The target is a DUF924 domain-containing protein: MTHAGIRDVLTFWFEAGPERWYVKDLSFDQDIRDRFLALHEQAAEGALAAWETVPKAALALVILLDQFPRNMFRGSARSFATDALAREVAGRAILRGFDREVEPIERQFFYLPLMHSEELADQDHCLALYQANGPAEGLPFAEEHRAIIIRFGRFPHRNPLLGRDTTEEEQQFLDEGGFAG

The starting binder is a 67-residue minibinder: NRRRFFEQLRAARDDPDEALRVLRRFGFFARSDFFASYENMTPEQRRAFIRRLVRRAERYADEEEEE

In silico complex, binder last:
């Protein structure tokens, strides 16, 4: 297990913080690619399974699989390519109780792979986890994501990237300020 | 604290720029792709999105009053 890689992921992400997380920032995207693309590719191949044994290492692995692709591959279907693996890793970490062993600002990242799922069961699970363990600030977002899956069975904003035809109802939702999940 | 988050978000329901500042300030909500989309939304789309989010949040603000 590479302690330096785990520490690098966590230090970079949490020192950047919400001010960098919630904006489109091409230089931040490039910084992530420059530093973490190789490590992400190892994670995507299953080579970092040893990281799943410790709460902070599992957190770093989830971030590599769920969050970093959204920066590194912005505007491409590759952004979503490791979402299923991220859900598997996060699911095992949650079963082991690792989500409850980290701070609330960190904890949300164990739940995001479920919130990103187009499966209703995963959306139900995500909402239940936020209700039980917080952070409570995520509850409106968990509910909104779930509502979209109940209504459409998928996230409409992903349709162009995934080669899916957008229905009239989906397009109206997007036009009315529907969000990208 | 979460009570302050819900109260501030509700207060900003008609002001998308302030709502975004509230969301960023508290940092405890889920990061997802929609924040990148939010920056590309029109003012009308942002307002509609914020109103939906506030409506969902109002349930939890009311629950806090019980305690």
């Amino acid at each position: 297990m590479t302690h330096a890689g785990i520490r690098d992921v966590l230090t970079f992400w949490f020192e950047a913080g919400p001010e960098r997380w919630y904006v489109k920032d091409l230089s931040f995207d490039q910084d992530i690619r420059d530093r973490f693309l190789a490590l992400h590719e190892q994670a995507a191949e299953g080579a970092l399974a040893a990281w799943e044994t410790v709460p902070k290492a599992a957190l770093a692995l989830v971030i590599l699989l769920d969050q970093f692709p959204r920066n590194m591959f912005r505007g491409s279907a590759r952004s979503f390519a490791t979402d299923a693996l991220a859900r598997e890793v996060a699911g095992r970490a949650i079963l082991r109780g690792f989500d409850r062993e980290v701070e609330p600002i960190e904890r949300q990242f164990f739940y995001l792979p479920l919130m990103h799922s187009e499966e209703l069961a995963d959306q139900d699970h995500c909402l239940a986890l936020y209700q039980a363990n917080g952070p409570a600030e995520g509850l409106p977002f968990a509910e909104e994501h779930r509502a979209i899956i109940i209504r459409f069975g998928r996230f409409p904003h992903r349709n162009p990237l995934l080669g899916r035809d957008t229905t009239e109802e989906e397009q109206q939702f997007l036009d009315e300020g529907g969000f990208a999940g | 604290n979460r009570r302050r988050f819900f109260e501030q978000l509700r207060a900003a329901r008609d002001d998308p720029d302030e709502a975004l500042r509230v969301l960023r300030r508290f940092g405890f909500f889920a990061r997802s792709d929609f924040f990148a989309s939010y920056e590309n939304m029109t003012p009308e789309q942002r307002r509609a999105f914020i109103r939906r989010l506030v409506r969902r949040a109002e349930r939890y603000a009311d629950e806090e009053e019980e305690e």

The target's largely helical site offers aromatic surfaces at Tyr22, Phe141 and Phe179, positive charge at Arg70 and Arg158, and negative charge at Glu143 and Glu144. The binder meets it with four helices and the loop between helices 2 and 3. All structures and outcomes described here are computed predictions, without experimental confirmation.

## Candidate 1: R2A/L23I

With R2A/L23I, predicted binding is improved, and this becomes the working design. In helix 1, Arg2 lay against target Ala136, whereas the smaller Ala2 meets Glu137. In helix 2, Ile23 keeps leucine's hydrophobic contact with target Phe141. Binder Asp33 also gains a salt bridge to target Arg158, which may help, but neither substitution can be credited alone.

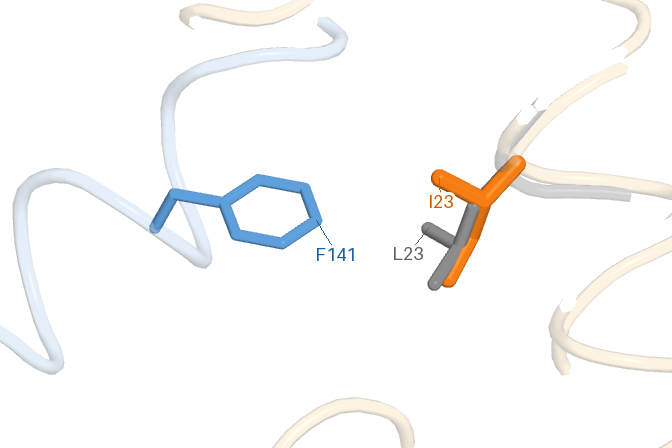
L23I beside target Phe141, with the old side chain gray, the new one orange and the target blue. Throughout, dashed lines are the polar contacts of just the one model drawn; the description keeps to bonds found in a majority of the models.

## Candidate 2: A30W/Q45R

A30W/Q45R is predicted to be deleterious. In the loop, Ala30 fits against target Leu112 and Met115 while its backbone hydrogen-bonds to Gln108. Tryptophan exchanges these partners for Phe141, suggesting that it is too bulky for alanine's place. In helix 4, Arg45 preserves glutamine's bond to the backbone of target Asp175.

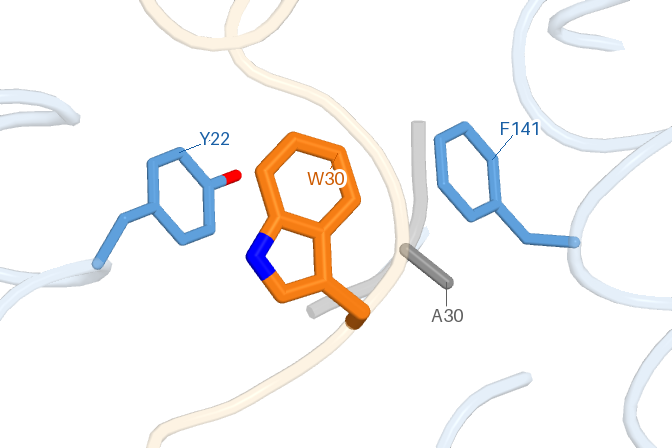
A30W with target Tyr22 and Phe141, the old binder superimposed on the new pose.

## Candidate 3: A2L/R31Q

A2L/R31Q scores below the working design. Leu2 adds contact with target Ala136. In the loop, Arg31 reaches target Trp13 and Tyr22 and hydrogen-bonds to the Trp21 backbone. The shorter glutamine loses these interactions, a plausible cost, although it still bonds to target Gln67 and Asn71.

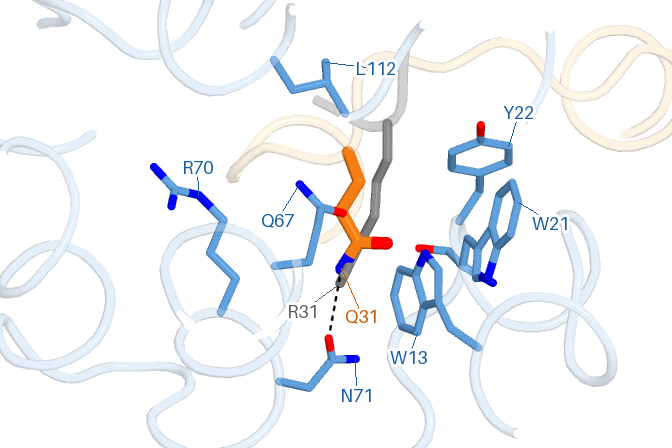
R31Q among target Trp13, Trp21, Tyr22, Gln67 and Asn71.

## Candidate 4: F29P

F29P is predicted to stabilize the complex and is carried forward. Proline keeps the backbone bond to target Tyr22 and the contact with Phe141, giving up packing against Tyr22 and a bond to Gln108. Binder Arg24 gains a salt bridge to target Glu19. Because proline restricts backbone rotation, it may hold the loop in a suitable shape.

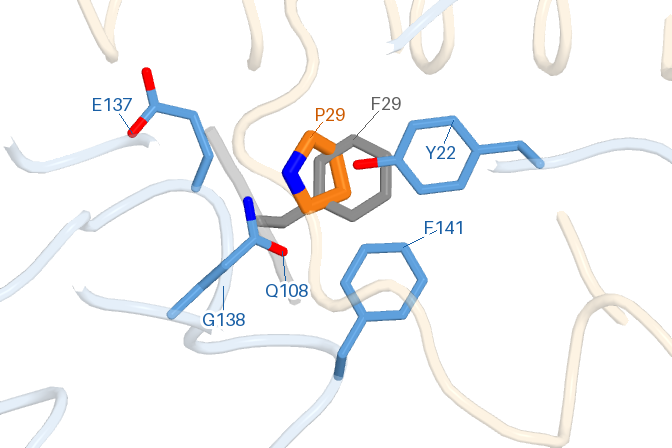
F29P near target Tyr22, Gln108 and Phe141.

## Candidate 5: F28P/F49Y

Predicted binding is reduced by F28P/F49Y. Loop residue Phe28 covers target Pro104, Ile105 and Pro135, a nonpolar patch that proline abandons for Tyr22 and Phe141. In helix 4, Phe49 rests on target Phe179, whereas tyrosine only grazes Phe141 and Gly177. Either loss of hydrophobic packing could be responsible.

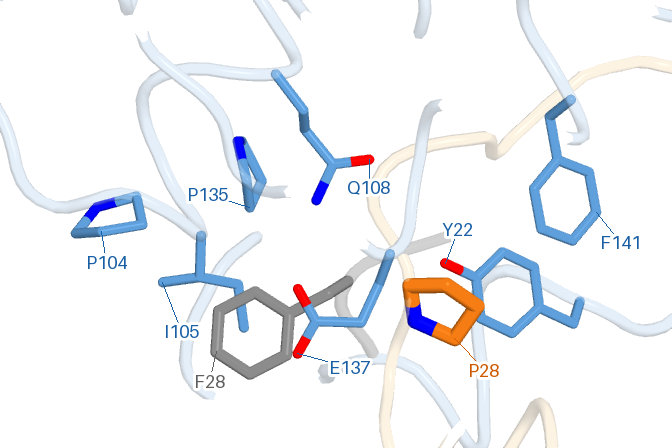
F28P with target Tyr22, Pro104, Ile105, Pro135 and Phe141.

## Candidate 6: P43L

P43L is predicted to be neutral and is not retained. Neither residue makes lasting contact with the target from this position in helix 4, which probably explains the indifference.

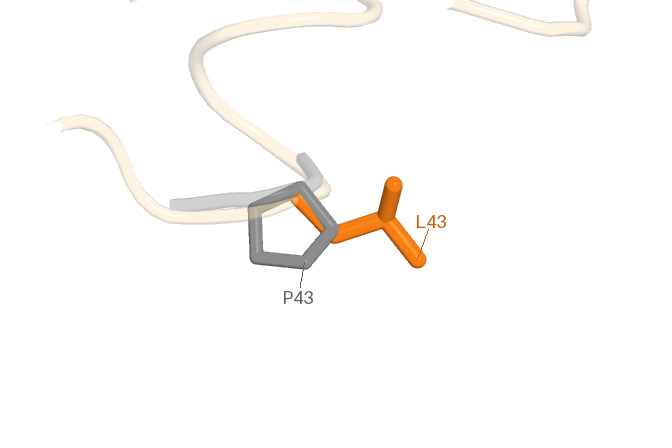
P43L, with no target residue near enough to draw.

## Candidate 7: P29E

P29E is predicted to be harmful. Glutamate still touches target Phe141 but loses the backbone bond to Tyr22, and binder Arg24 loses its bridge to target Glu19. A flexible, charged residue seems less suited than proline to these aromatic surroundings.

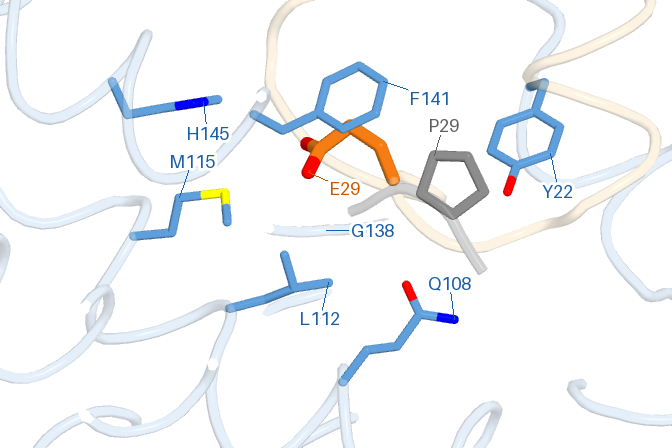
P29E near target Tyr22 and Phe141.

## Candidate 8: F35W/R52Q

F35W/R52Q scores above the working design and replaces it. In helix 3, Trp35 offers a larger ring system to the same target partners, Tyr22 and Phe141. In helix 4, Gln52 replaces a salt bridge to target Glu144 with a hydrogen bond. Binder Phe28 and Ala30 gain backbone bonds to target Tyr22 and Gln108, respectively, so the pair may seat the loop better.

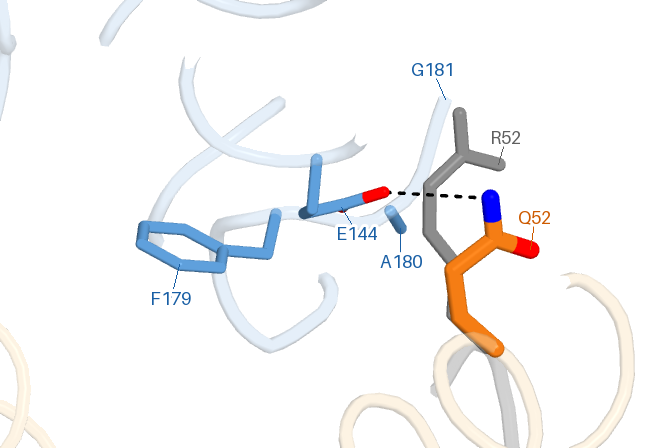
R52Q beside target Glu144 and Phe179.

## Candidate 9: L20F/Q45Y

L20F/Q45Y is predicted to destabilize the complex greatly. In helix 2, Leu20 brushes target Tyr22 and Val23, while phenylalanine finds no stable partner. Tyr45 shifts to target Glu176 and Gly178, forfeiting glutamine's bond to the Asp175 backbone. That loss may contribute, as may the lost bond between binder Phe28 and target Tyr22.

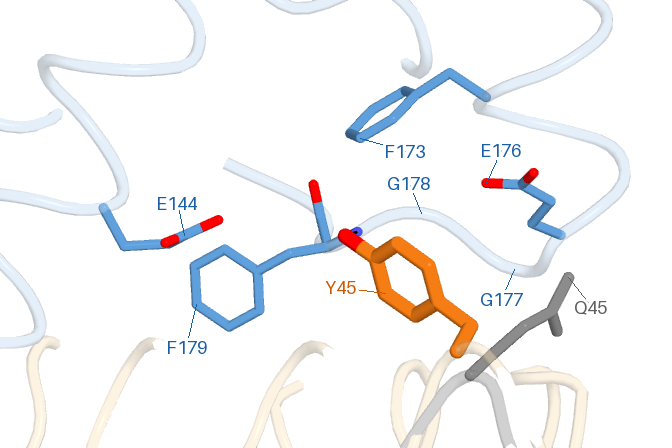
Q45Y near target Glu176, Gly177 and Gly178, the old binder superimposed on the new pose.

## Candidate 10: N1Q/W35F

N1Q/W35F scores far below the working design. The binder's first residue skims target Glu137 either way, and Phe35, like tryptophan, meets target Tyr22 and Phe141. These contacts explain little. However, the Phe28 backbone bond gained in candidate 8 disappears, hinting that the larger ring supports the loop.

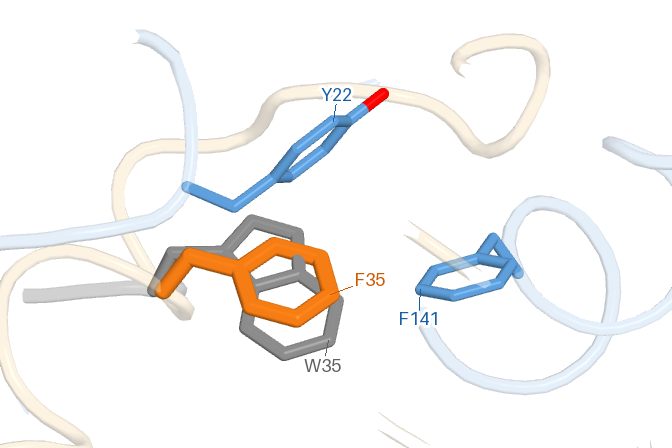
W35F with target Tyr22 and Phe141.

## Candidate 11: F28Y

With F28Y, predicted binding is sharply reduced. Tyrosine covers the same nonpolar patch but loses the backbone bond to target Tyr22 and contact with Gln108. Binder Ala30 also loses its bond to target Gln108 and contact with Leu112. Accommodating one extra hydroxyl apparently disturbs the neighboring loop.

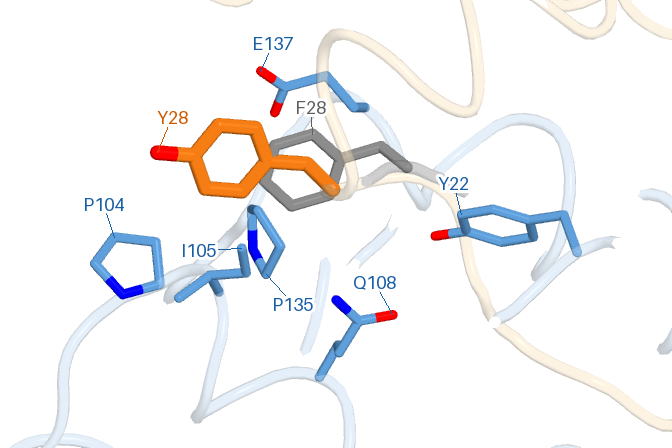
F28Y among target Tyr22, Pro104, Ile105, Gln108 and Pro135.

## Candidate 12: D33M/L53E

D33M/L53E is predicted to be strongly deleterious. Asp33, in helix 3, forms salt bridges with target Arg70 and Arg158, which methionine cannot do. Leu53, in helix 4, lies on target Pro140 and Phe141, where a charge is probably unwelcome. The candidate cannot be placed reliably on the target, so its new contacts are unknown.

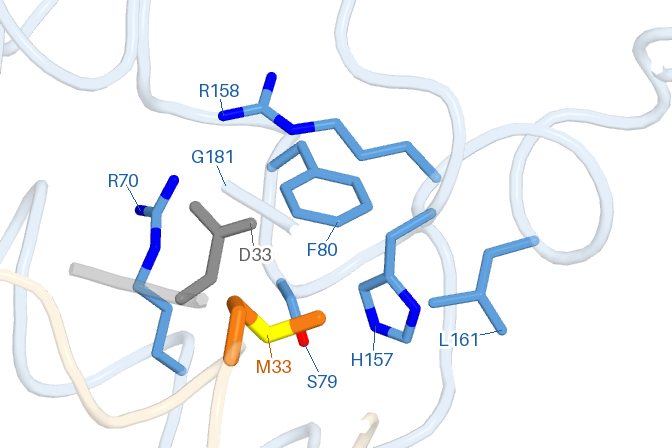
D33M with target Arg70, Phe80, His157 and Arg158.

## Candidate 13: D33E/S37R

D33E/S37R is predicted to be very harmful. Glu33 retains both salt bridges but loses contact with target Phe80 and the side-chain bond to His116. Also in helix 3, Arg37 touches target His157, as serine did. Binder Phe34 moves from target Phe141 toward His145 and Ile148, suggesting that one or both longer side chains displace the helix.

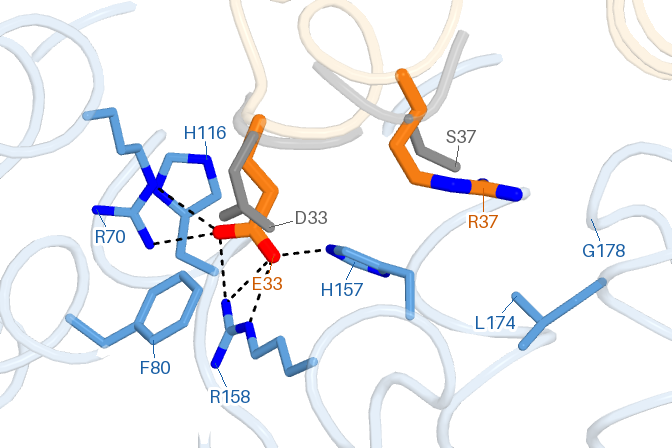
D33E/S37R near target Arg70, Phe80, His116, His157 and Arg158.

## Candidate 14: F28M

F28M is predicted to destabilize the complex. Methionine keeps target Pro104, Pro135 and Glu137 as partners but loses Ile105, Gln108 and the backbone bond to Tyr22. Hydrophobicity alone seems insufficient without the phenyl ring's shape.

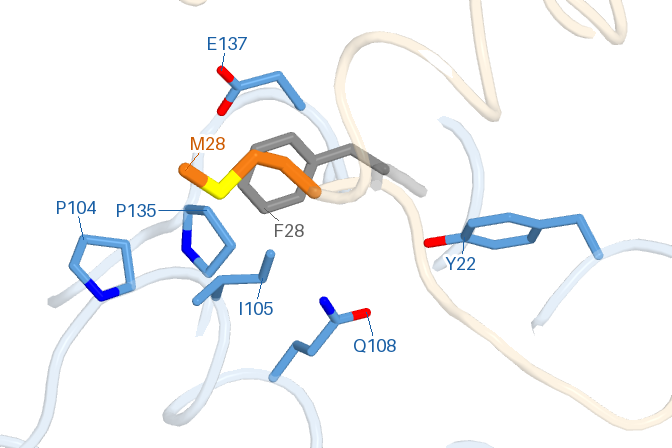
F28M among target Pro104, Ile105, Gln108, Pro135 and Glu137.

## Candidate 15: R31Y/D33Y

Predicted binding is greatly reduced by R31Y/D33Y. Tyr31 leaves arginine's hydrogen-bond partners, target Trp21, Gln67 and Asn71, for Met115, Phe141 and His145. Tyr33 lacks aspartate's salt bridges and scarcely reaches target His157. The new aromatic packing probably cannot repay the loss of two polar networks.

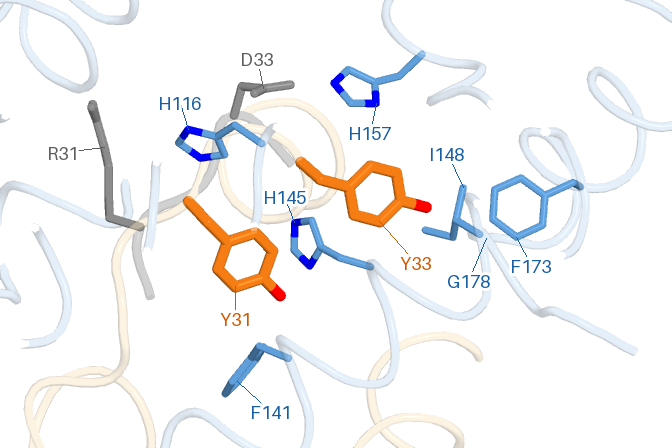
R31Y/D33Y with target His116, Phe141, His145 and His157.

## Candidate 16: A2R/F6L

A2R/F6L scores far below the working design. Arg2 keeps contact with target Ala136 but not Glu137. Nearby in helix 1, Phe6 spans target Ala136, Glu137 and Pro140, whereas leucine holds none consistently. Losing the ring is a plausible cause, though its effect is not isolated.

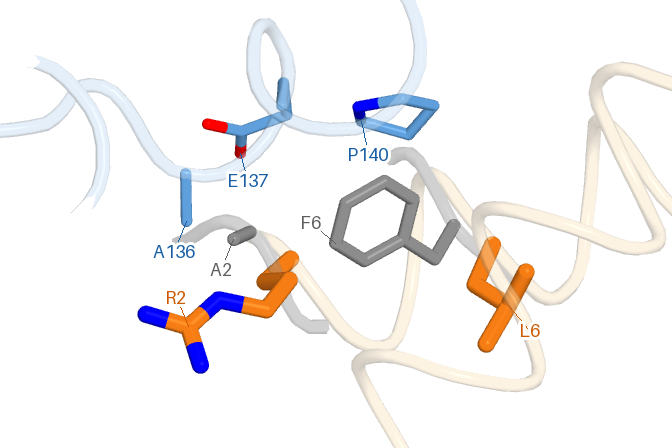
A2R/F6L beside target Ala136, Glu137 and Pro140.

## The final design

Candidate 8 is the best overall, carrying R2A/L23I/F29P/F35W/R52Q, and its predicted binding is greatly improved over the start: NARRFFEQLRAARDDPDEALRVIRRFGFPARSDFWASYENMTPEQRRAFIRQLVRRAERYADEEEEE

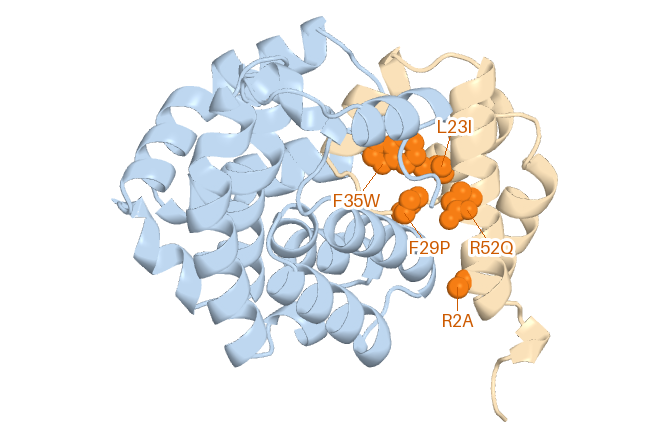
The final complex, with the target pale blue, the binder pale orange and the substituted side chains as orange spheres.

The predictions favor a closely fitted binder loop whose backbone hydrogen-bonds to target Tyr22 and Gln108. Single substitutions give the clearest guidance: phenylalanine over tyrosine or methionine at position 28, and proline over phenylalanine or glutamate at 29.

Paired substitutions suggest, less certainly, a small residue at binder position 30, arginine's reach and hydrogen bonds at 31, and the short acid aspartate at 33, facing target Arg70 and Arg158. Around these, the favored binder places Phe6, Trp35, Phe49 and Leu53 on the target's largely nonpolar surfaces, with Gln45 and Gln52 supplying hydrogen bonds. The predictions discourage bulk at 30 and 33, smaller side chains at 6 and 35, and charge at 53. Even conservative substitutions are disfavored when they cost the loop its backbone bonds.